Researcher: The target is an F5/8 type C domain-containing protein from Actinomycetes, and the chain shown may be just one domain of it. The binder is a small designed protein, a minibinder of three helices. These are the two starting chains.

Target sequence: MTASSHVDVYGAQNAVDGNPNTYWESRNNAFPQTLTVDLGAAKTVKRVVLKLPPAAAWATRTQTLSVLGSTDNSTYNTLKASAGYGFNPSSGNTATVTLPGTSARYLRLTFTGNTGWPAAQLSEVEAYTS

Starting binder, the first working design: QNLNLPGYRRLTVREMYERLRRLAGFVAEYAPEIQRKEFFATLDIVEEAYRAGEESVPLDIYMLAYHFIRNWEEMARELGYPLQ

Predicted complex (target, then binder):
């Protein structure tokens, strides 16, 4: 797991630590920001599930992002074009990105906007083959 | 567990409450609606924990509280806004 930036105690490891109550946050006012996940092996990824902490104190926000995939961490292809994704705590603060089922070992999320804070924010990223 | 930074000390519930409370006027006046909503929801939870004598808040609430404190105290200082 690597990220383009992070602040303070909001490091990239928070997005893959299995604890939905911690989150990665990028530097403020510096979009685009990226988060790259190594799946350990090439997999046919059909869904990526993105989470923010489920606490009701979080307000609904839209993050604008694209998903890129790679087998070698060098050449990246777009798997999902940039789009807005709603994160609403009343429905689990979770967004699902459907992918075409391309083989990828590395997934790169590229964030370009957030209506709730001027940085990228993510508590968990999960990849599914179905 | 403690977060992975040298010299980091986790804030007590009292410290979280006192620092969030001092920010309330600034946030009410200057924060965008989404941030203002989150701030006051977070402050309410921390205040309840403080008055109940709790030693901690849930981790996700701690992360929000700490986030507001570090960012909004800095903004207040940069703008010259006096915190009460």
């Amino acid at each position: 797991m690597t990220a383009s930036s992070h602040v303070d105690v909001y490091g990239a490891q928070n997005a893959v630590d299995g604890n939905p109550n911690t989150y990665w946050e990028s530097r403020n006012n510096a979009f685009p920001q990226t988060l790259t996940v190594d799946l350990g092996a090439a997999k046919t990824v059909k869904r990526v599930v993105l989470k923010l902490p489920p606490a009701a104190a979080w307000a609904t926000r839209t993050q604008t992002l694209s998903v890129l995939g790679s087998t070698d961490n060098s050449t990246y292809n777009t798997l999902k074009a940039s789009a807005g994704y709603g994160f609403n705590p009343s429905s689990g603060n979770t967004a699902t990105v459907t992918l075409p089922g391309t083989s990828a070992r590395y997934l790169r999320l590229t964030f370009t906007g957030n209506t709730g804070w001027p940085a990228a924010q993510l508590s968990e990223v999960e990849a599914y083959t179905s | 567990q403690n977060l992975n930074l040298p010299g980091y000390r986790r804030l007590t519930v009292r410290e979280m409450y006192e620092r969030l409370r001092r920010l309330a006027g600034f946030v009410a006046e200057y924060a965008p609606e989404i941030q203002r909503k989150e701030f006051f929801a977070t402050l309410d939870i921390v205040e309840e924990a403080y008055r109940a004598g709790e030693e901690s808040v849930p981790l996700d609430i701690y992360m929000l509280a700490y986030h507001f404190i570090r960012n909004w105290e800095e903004m207040a200082r940069e703008l010259g806004y006096p915190l009460q």

What does the site look like?

Modeller: Mostly loops. One patch holds the target's Asp8, Val9 and Tyr10, with Asn21, Thr22 and Tyr23 alongside. Another runs from Ala55 through Trp58 and Ala59 to Arg61, and a third centres on Trp117. So it offers greasy and aromatic surface dotted with charges. The starting binder covers it with an N-terminal loop and its second and third helices. Everything here, poses and outcomes alike, is computed; none of it has been measured at the bench.

Researcher: The first candidate is E38L, on the binder's second helix. What does this swap do to the interaction with the target?

Modeller: It is predicted to loosen it severely, so the working design stays. The binder's Glu38 packs against the target's Trp58 and Ala59, hydrogen-bonds to the backbone of Ala59 and forms a salt bridge with Arg61. With leucine, the model can't place the complex reliably, so there are no new contacts to read. A likely reason is that leucine has no charge to offer Arg61.

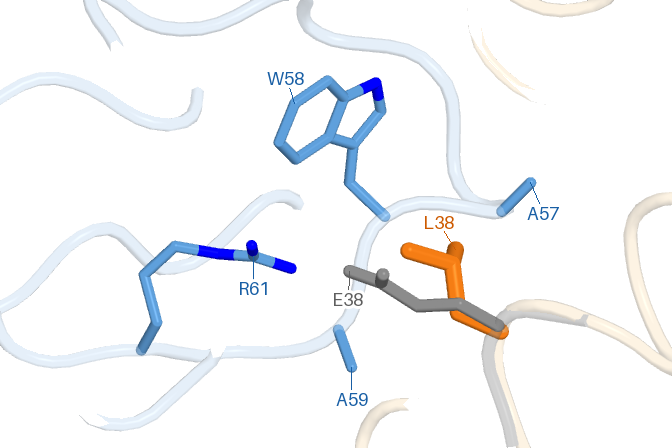
E38L, with the old side chain in gray, the new one in orange and the target's Ala57, Trp58, Ala59 and Arg61 in blue, the variant being laid onto the earlier design's pose. These views use one predicted model apiece and draw its polar contacts as dashes; the text goes by what most predictions agree on, which may be fewer bonds.

Researcher: Next is R70E, on the third helix. I'm worried this swap might wreck binding. Should I be?

Modeller: Yes, binding is predicted to worsen by a wide margin, and the working design is unchanged. The binder's Arg70 packs on the target's Asp8 and forms a salt bridge with it. Glutamate reverses the charge, which probably sets two negative groups against each other. The model finds no dependable pose for this variant either.

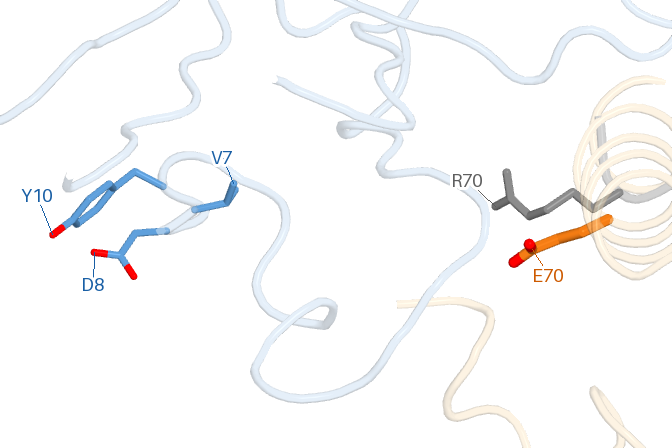
R70E, old side chain gray and new one orange, with the target's Val7, Asp8 and Tyr10 in blue.

Researcher: This candidate carries two swaps: L3K in the N-terminal loop and W72Y on the third helix. Does the binder attach to the target better than before?

Modeller: Yes, it is predicted to attach better, and both swaps carry forward. The binder's Leu3 packed on the target's Val9, while Lys3 has no lasting contact. At position 72, tryptophan only grazed the target's Trp117, whereas Tyr72 packs against it, one aromatic ring meeting another. That contact may help, but the swaps came together, so neither can be given the credit.

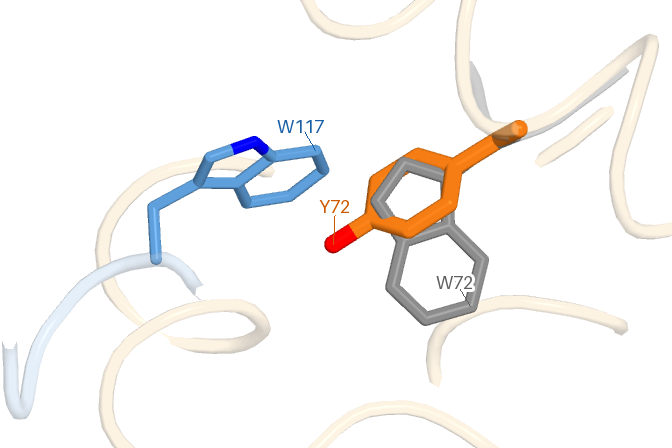
W72Y, old side chain gray and new one orange, with the target's Trp117 in blue.

Researcher: I'm deciding whether to order the Q35D variant, on the second helix. Does it bind better or worse than the working design?

Modeller: Worse; predicted binding drops sharply, and the swap is discarded. The binder's Gln35 packs on the target's Trp117. Aspartate is shorter and charged, probably a poor match for that large aromatic surface. The model has no trustworthy pose for the variant, so what replaces the old contact is unknown.

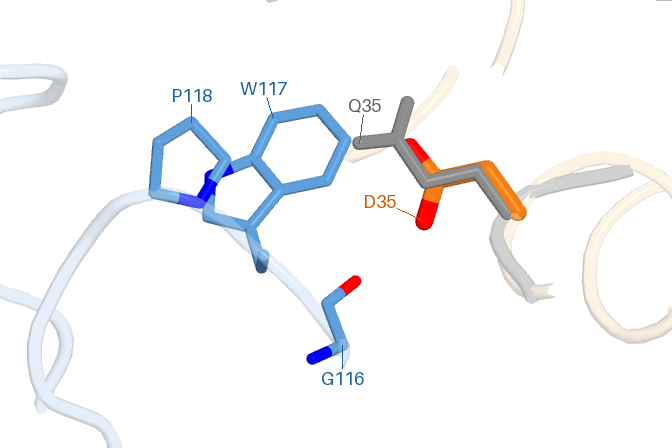
Q35D laid onto the earlier design's pose, old side chain gray and new one orange, with the target's Gly116, Trp117 and Pro118 in blue.

Researcher: N2Q is at the binder's N-terminal end. With respect to the target, is it predicted to be an improvement on the working design?

Modeller: No, roughly equal, so the working design keeps Asn2. That asparagine has no stable contact with the target, and Gln2 merely brushes the target's Asn19. Elsewhere, the binder's His67 picks up a hydrogen bond to the target's Tyr23, without a visible gain overall. Swapping one polar side chain for another at the edge seems to matter little.

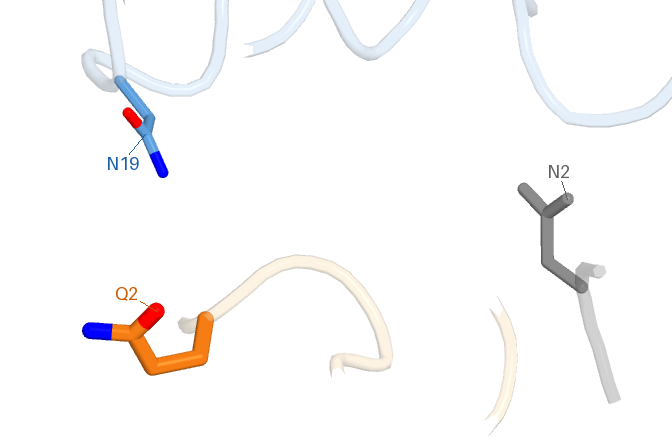
N2Q with the old binder laid onto the new pose, old side chain gray and new one orange, and the target's Asn19 in blue.

Researcher: Now Y66R, on the third helix. What does it do to the interaction?

Modeller: It is predicted to tighten it, and Arg66 joins the working design. The binder's Tyr66 hydrogen-bonded to the target's Asp8 and packed on Asp8, Val9 and Tyr10. Arg66 forms a salt bridge with Asp8 and still packs on Val9. The binder's Tyr8 also gains contacts with Asp8, including a hydrogen bond to its backbone, while Arg70 gives up its own salt bridge there. A positive side chain facing a negative one is the likely benefit.

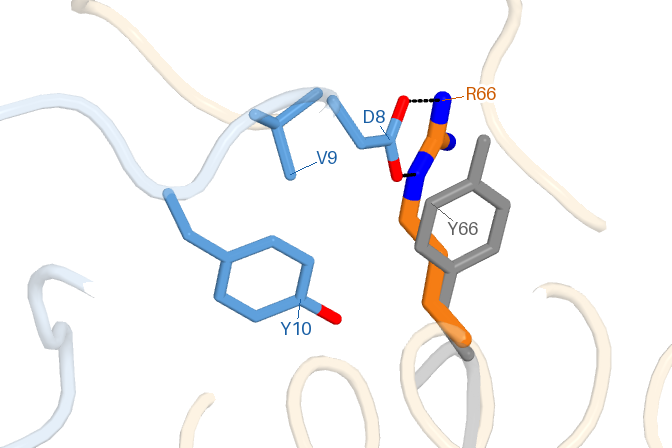
Y66R, old side chain gray and new one orange, with the target's Asp8, Val9 and Tyr10 in blue.

Researcher: L59A is on the third helix too. I'm worried it might harm binding. Should I be?

Modeller: Yes, binding is predicted to worsen, so Leu59 stays. In the working design it packs on the target's Asn21 and Thr22; Ala59 only skims Asn21. The binder's Leu5 also loses its packing on Val9. Alanine is probably too small to fill the space leucine occupied.

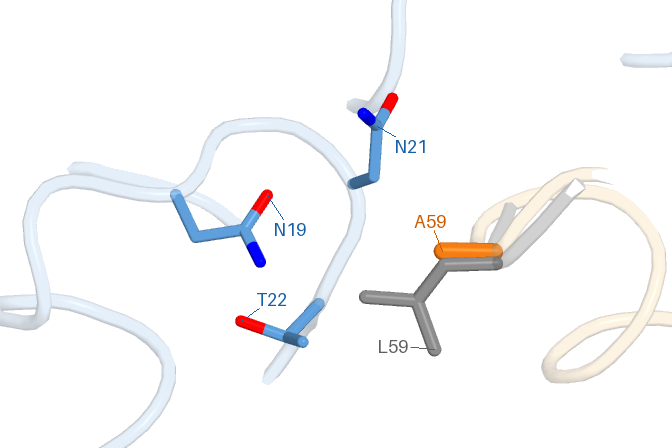
L59A, old side chain gray and new one orange, with the target's Asn19, Asn21 and Thr22 in blue.

Researcher: Then A41D, on the second helix. Does the binder attach better than before with this swap?

Modeller: No, it is predicted to attach less well, and the working design keeps Ala41. That alanine packs on the target's Ala57, a small nonpolar partner, and Asp41 hardly meets it. Nearby, the binder's Glu38 loses its packing on Trp58, and Asp60 loses its packing on Ala55. A charged group is likely a poor fit against such a greasy patch.

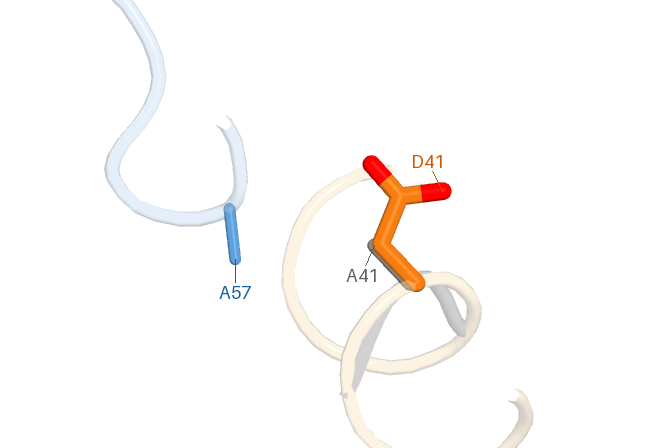
A41D, old side chain gray and new one orange, with the target's Ala57 in blue.

Researcher: Back at the N-terminal end, I'm deciding whether to order N2F. Better or worse than the working design?

Modeller: Neither; it is predicted to be about the same, and it isn't carried forward. Phe2 finds no lasting contact with the target, just as Asn2 had none. The binder's Tyr8 does lose its hydrogen bond to the backbone of Asp8 and its packing on that residue. The contacts don't show why this costs so little.

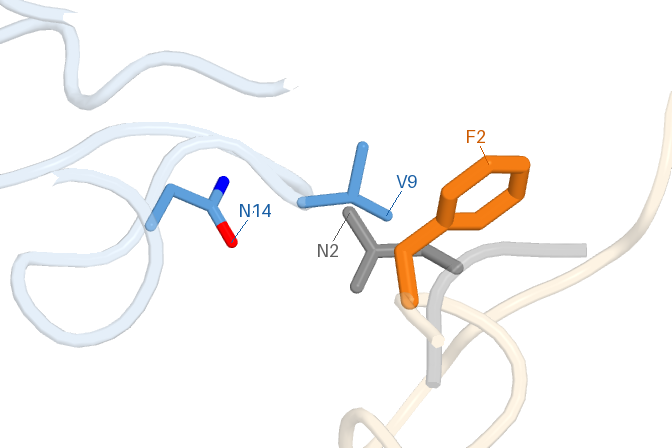
N2F, old side chain gray and new one orange, with the target's Val9 and Asn14 in blue.

Researcher: E38W returns to the second helix. Is it predicted to be an improvement on the working design?

Modeller: No, a large step backward, and Glu38 remains. Glutamate's salt bridge with the target's Arg61 and its hydrogen bond to the backbone of Ala59 are beyond what tryptophan can be counted on to replace. It is bulky and uncharged, which probably explains the fall, though the model gives no reliable pose to check.

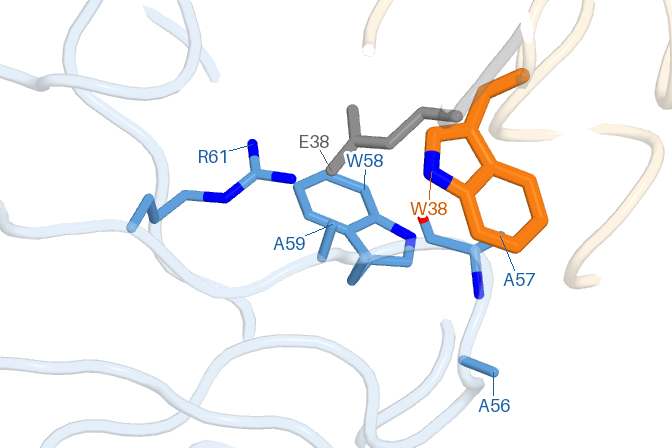
E38W, old side chain gray and new one orange, with the target's Ala56, Ala57, Trp58, Ala59 and Arg61 in blue.

Researcher: Another paired candidate: E38D on the second helix with L59F on the third. What do they do to the interaction?

Modeller: Together they are predicted to loosen it greatly, so neither is kept. Asp38 retains the salt bridge with the target's Arg61 and the hydrogen bond to the backbone of Ala59, but packs on Ala57 instead of Trp58 and Ala59. Phe59 packs on Asn21 and Thr22, as Leu59 did. The binder's Tyr8 loses its contacts with Asp8, and Asp60 loses Ala55. Aspartate's shorter side chain may be part of the trouble, but the pair can't be separated.

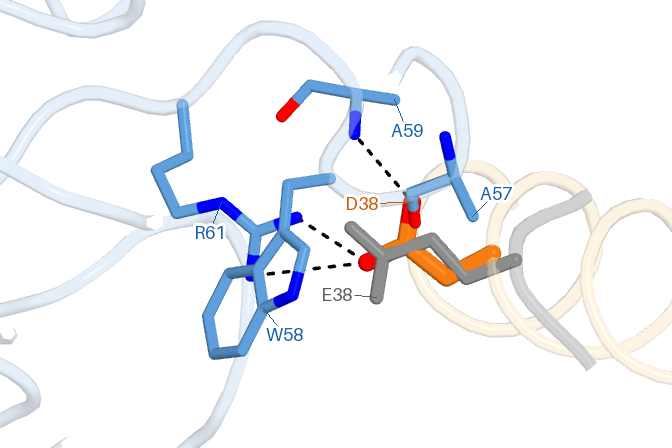
E38D, old side chain gray and new one orange, with the target's Ala57, Trp58, Ala59 and Arg61 in blue.

Researcher: N4V is in the N-terminal loop. I'm worried it might weaken binding. Should I be?

Modeller: Yes, binding is predicted to worsen, and the working design keeps Asn4. In that design, Asn4 packs on the target's Gln13 and hydrogen-bonds to Asn14 and Asp17. Val4 has no stable contact with the target. Valine's side chain can't hydrogen-bond, which likely accounts for the loss.

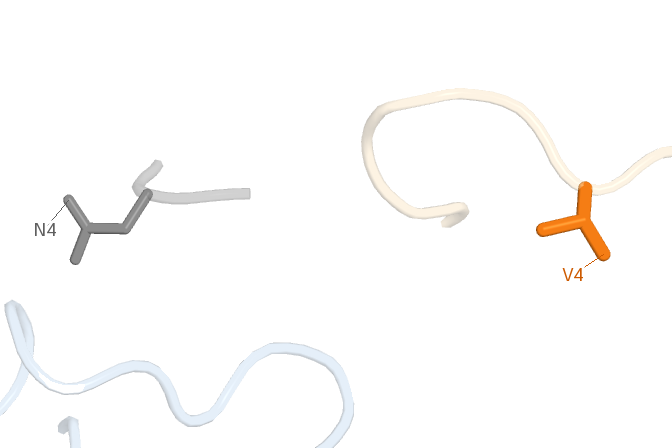
N4V with the old binder laid onto the new pose, old side chain gray and new one orange, no target residue being close enough to draw.

Researcher: The next candidate joins N2S, at the N-terminal end, with T42V on the second helix. Does the binder attach better than before?

Modeller: No, it is predicted to attach less well, and both swaps are dropped. The contacts don't explain it. Ser2 lightly touches the target's Val9 where Asn2 had nothing lasting, and Val42 grazes Ala57 just as Thr42 did. Nor can the drop be pinned on either swap.

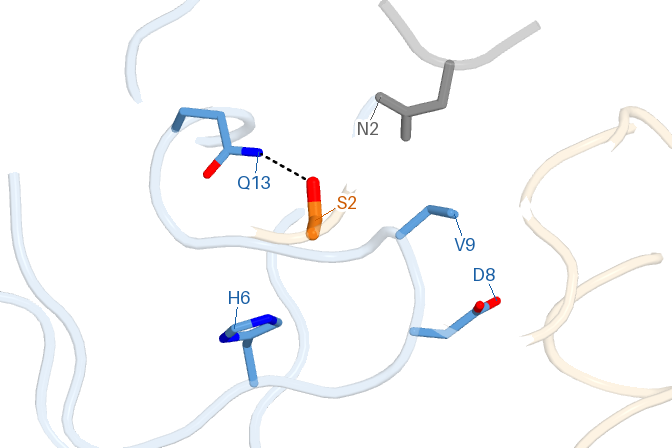
N2S with the old binder laid onto the new pose, old side chain gray and new one orange, and the target's His6, Asp8, Val9 and Gln13 in blue.

Researcher: I'm deciding whether to order D60S, on the third helix. Better or worse than the working design?

Modeller: Better; binding is predicted to improve, and Ser60 is carried forward. The binder's Asp60 packed on the target's Asn21 and Ala55; Ser60 keeps only Asn21. So the gain isn't from added contact. Perhaps a small, neutral side chain simply suits this spot better than a charged one.

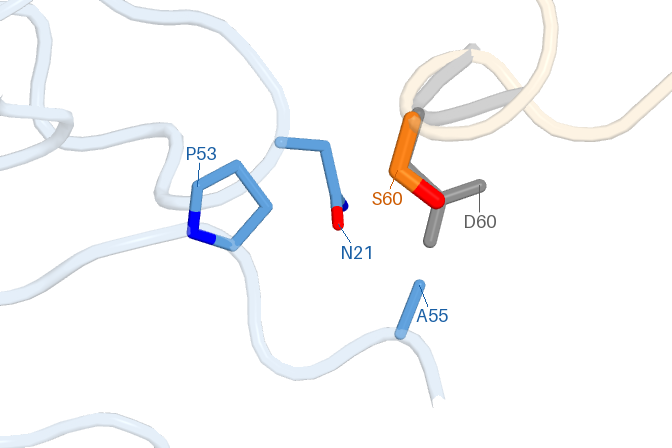
D60S, old side chain gray and new one orange, with the target's Asn21, Pro53 and Ala55 in blue.

Researcher: E38N, on the second helix: is this one predicted to be an improvement on the working design?

Modeller: No, a big step backward, so Glu38 stays. Asn38 hydrogen-bonds to the target's Arg61 and to the backbone of Ala57, but the salt bridge and the packing on Trp58 and Ala59 are gone. The binder's Met63 also loses Val9 and His67 loses its packing on Tyr10, while Ser60 gains Pro53. Asparagine is shorter and neutral, so it probably can't stand in for glutamate.

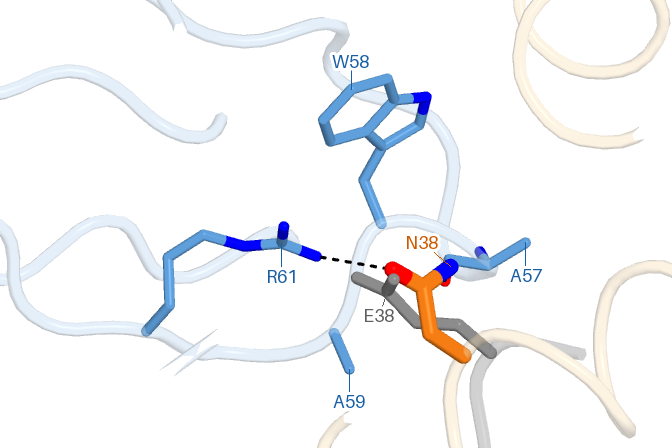
E38N, old side chain gray and new one orange, with the target's Ala57, Trp58, Ala59 and Arg61 in blue.

Researcher: And I61Y, on the third helix. What does it do to the interaction?

Modeller: It is predicted to loosen it, and the working design keeps Ile61. Isoleucine only grazes the target's Ala57. Tyr61 packs on Ala55 and Ala57 and hydrogen-bonds to the backbone of Ala56 and Ala57, yet the binder's Leu64 loses its packing on Ala57. The larger side chain may be crowding its neighbour, though the contacts alone don't settle why the result is worse.

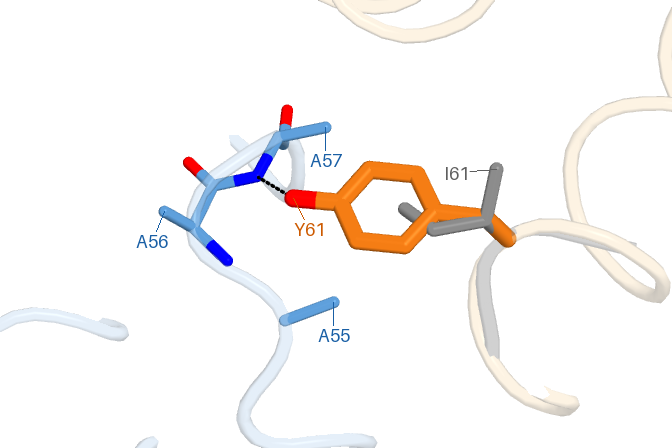
I61Y, old side chain gray and new one orange, with the target's Ala55, Ala56 and Ala57 in blue.

Researcher: Where does that leave the working design?

Modeller: The best design is the one with L3K, W72Y, Y66R and D60S, predicted to be far better than the start, with a confident modelled interface.

Final binder: QNKNLPGYRRLTVREMYERLRRLAGFVAEYAPEIQRKEFFATLDIVEEAYRAGEESVPLSIYMLARHFIRNYEEMARELGYPLQ

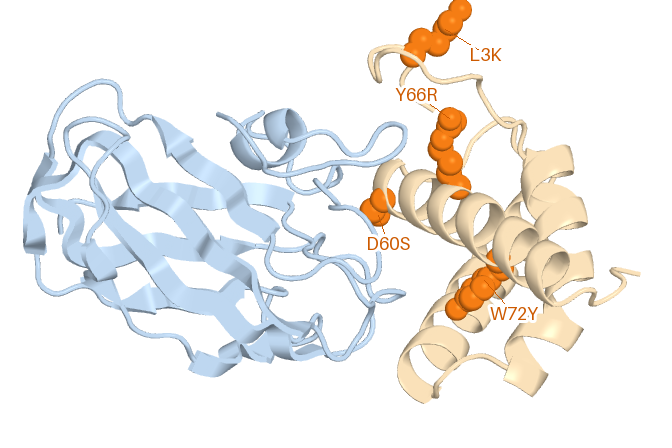
The whole final complex, target in pale blue and binder in pale orange, with the side chains that differ from the start shown as orange spheres.

Researcher: What does this target want from a binder?

Modeller: Above all, the predictions favor glutamate at binder position 38, facing the target's Arg61 and Ala59. Leucine, tryptophan and asparagine all fall far behind, as does aspartate, though that came with L59F. Near the target's Asp8, they favor positive charge: arginine at 66 helps, and glutamate at 70 does great harm.

Against Trp117, glutamine at 35 is favored over aspartate. Tyrosine at 72 looks suitable, but its benefit is tangled with L3K. Small, nonpolar alanine suits position 41 beside Ala57, and leucine at 59 outdoes alanine beside Asn21 and Thr22. Asn4 is worth keeping for its polar contacts, and serine is preferred to aspartate at 60.

Met63, Leu64 and His67 also carry modelled contacts, but no swap tests them. Position 2 tolerates glutamine or phenylalanine, with little to gain. The things to avoid are negative charge near Asp8 or on the greasy patches, and the assumption that more contact means better binding: I61Y adds contacts and is still predicted to be worse.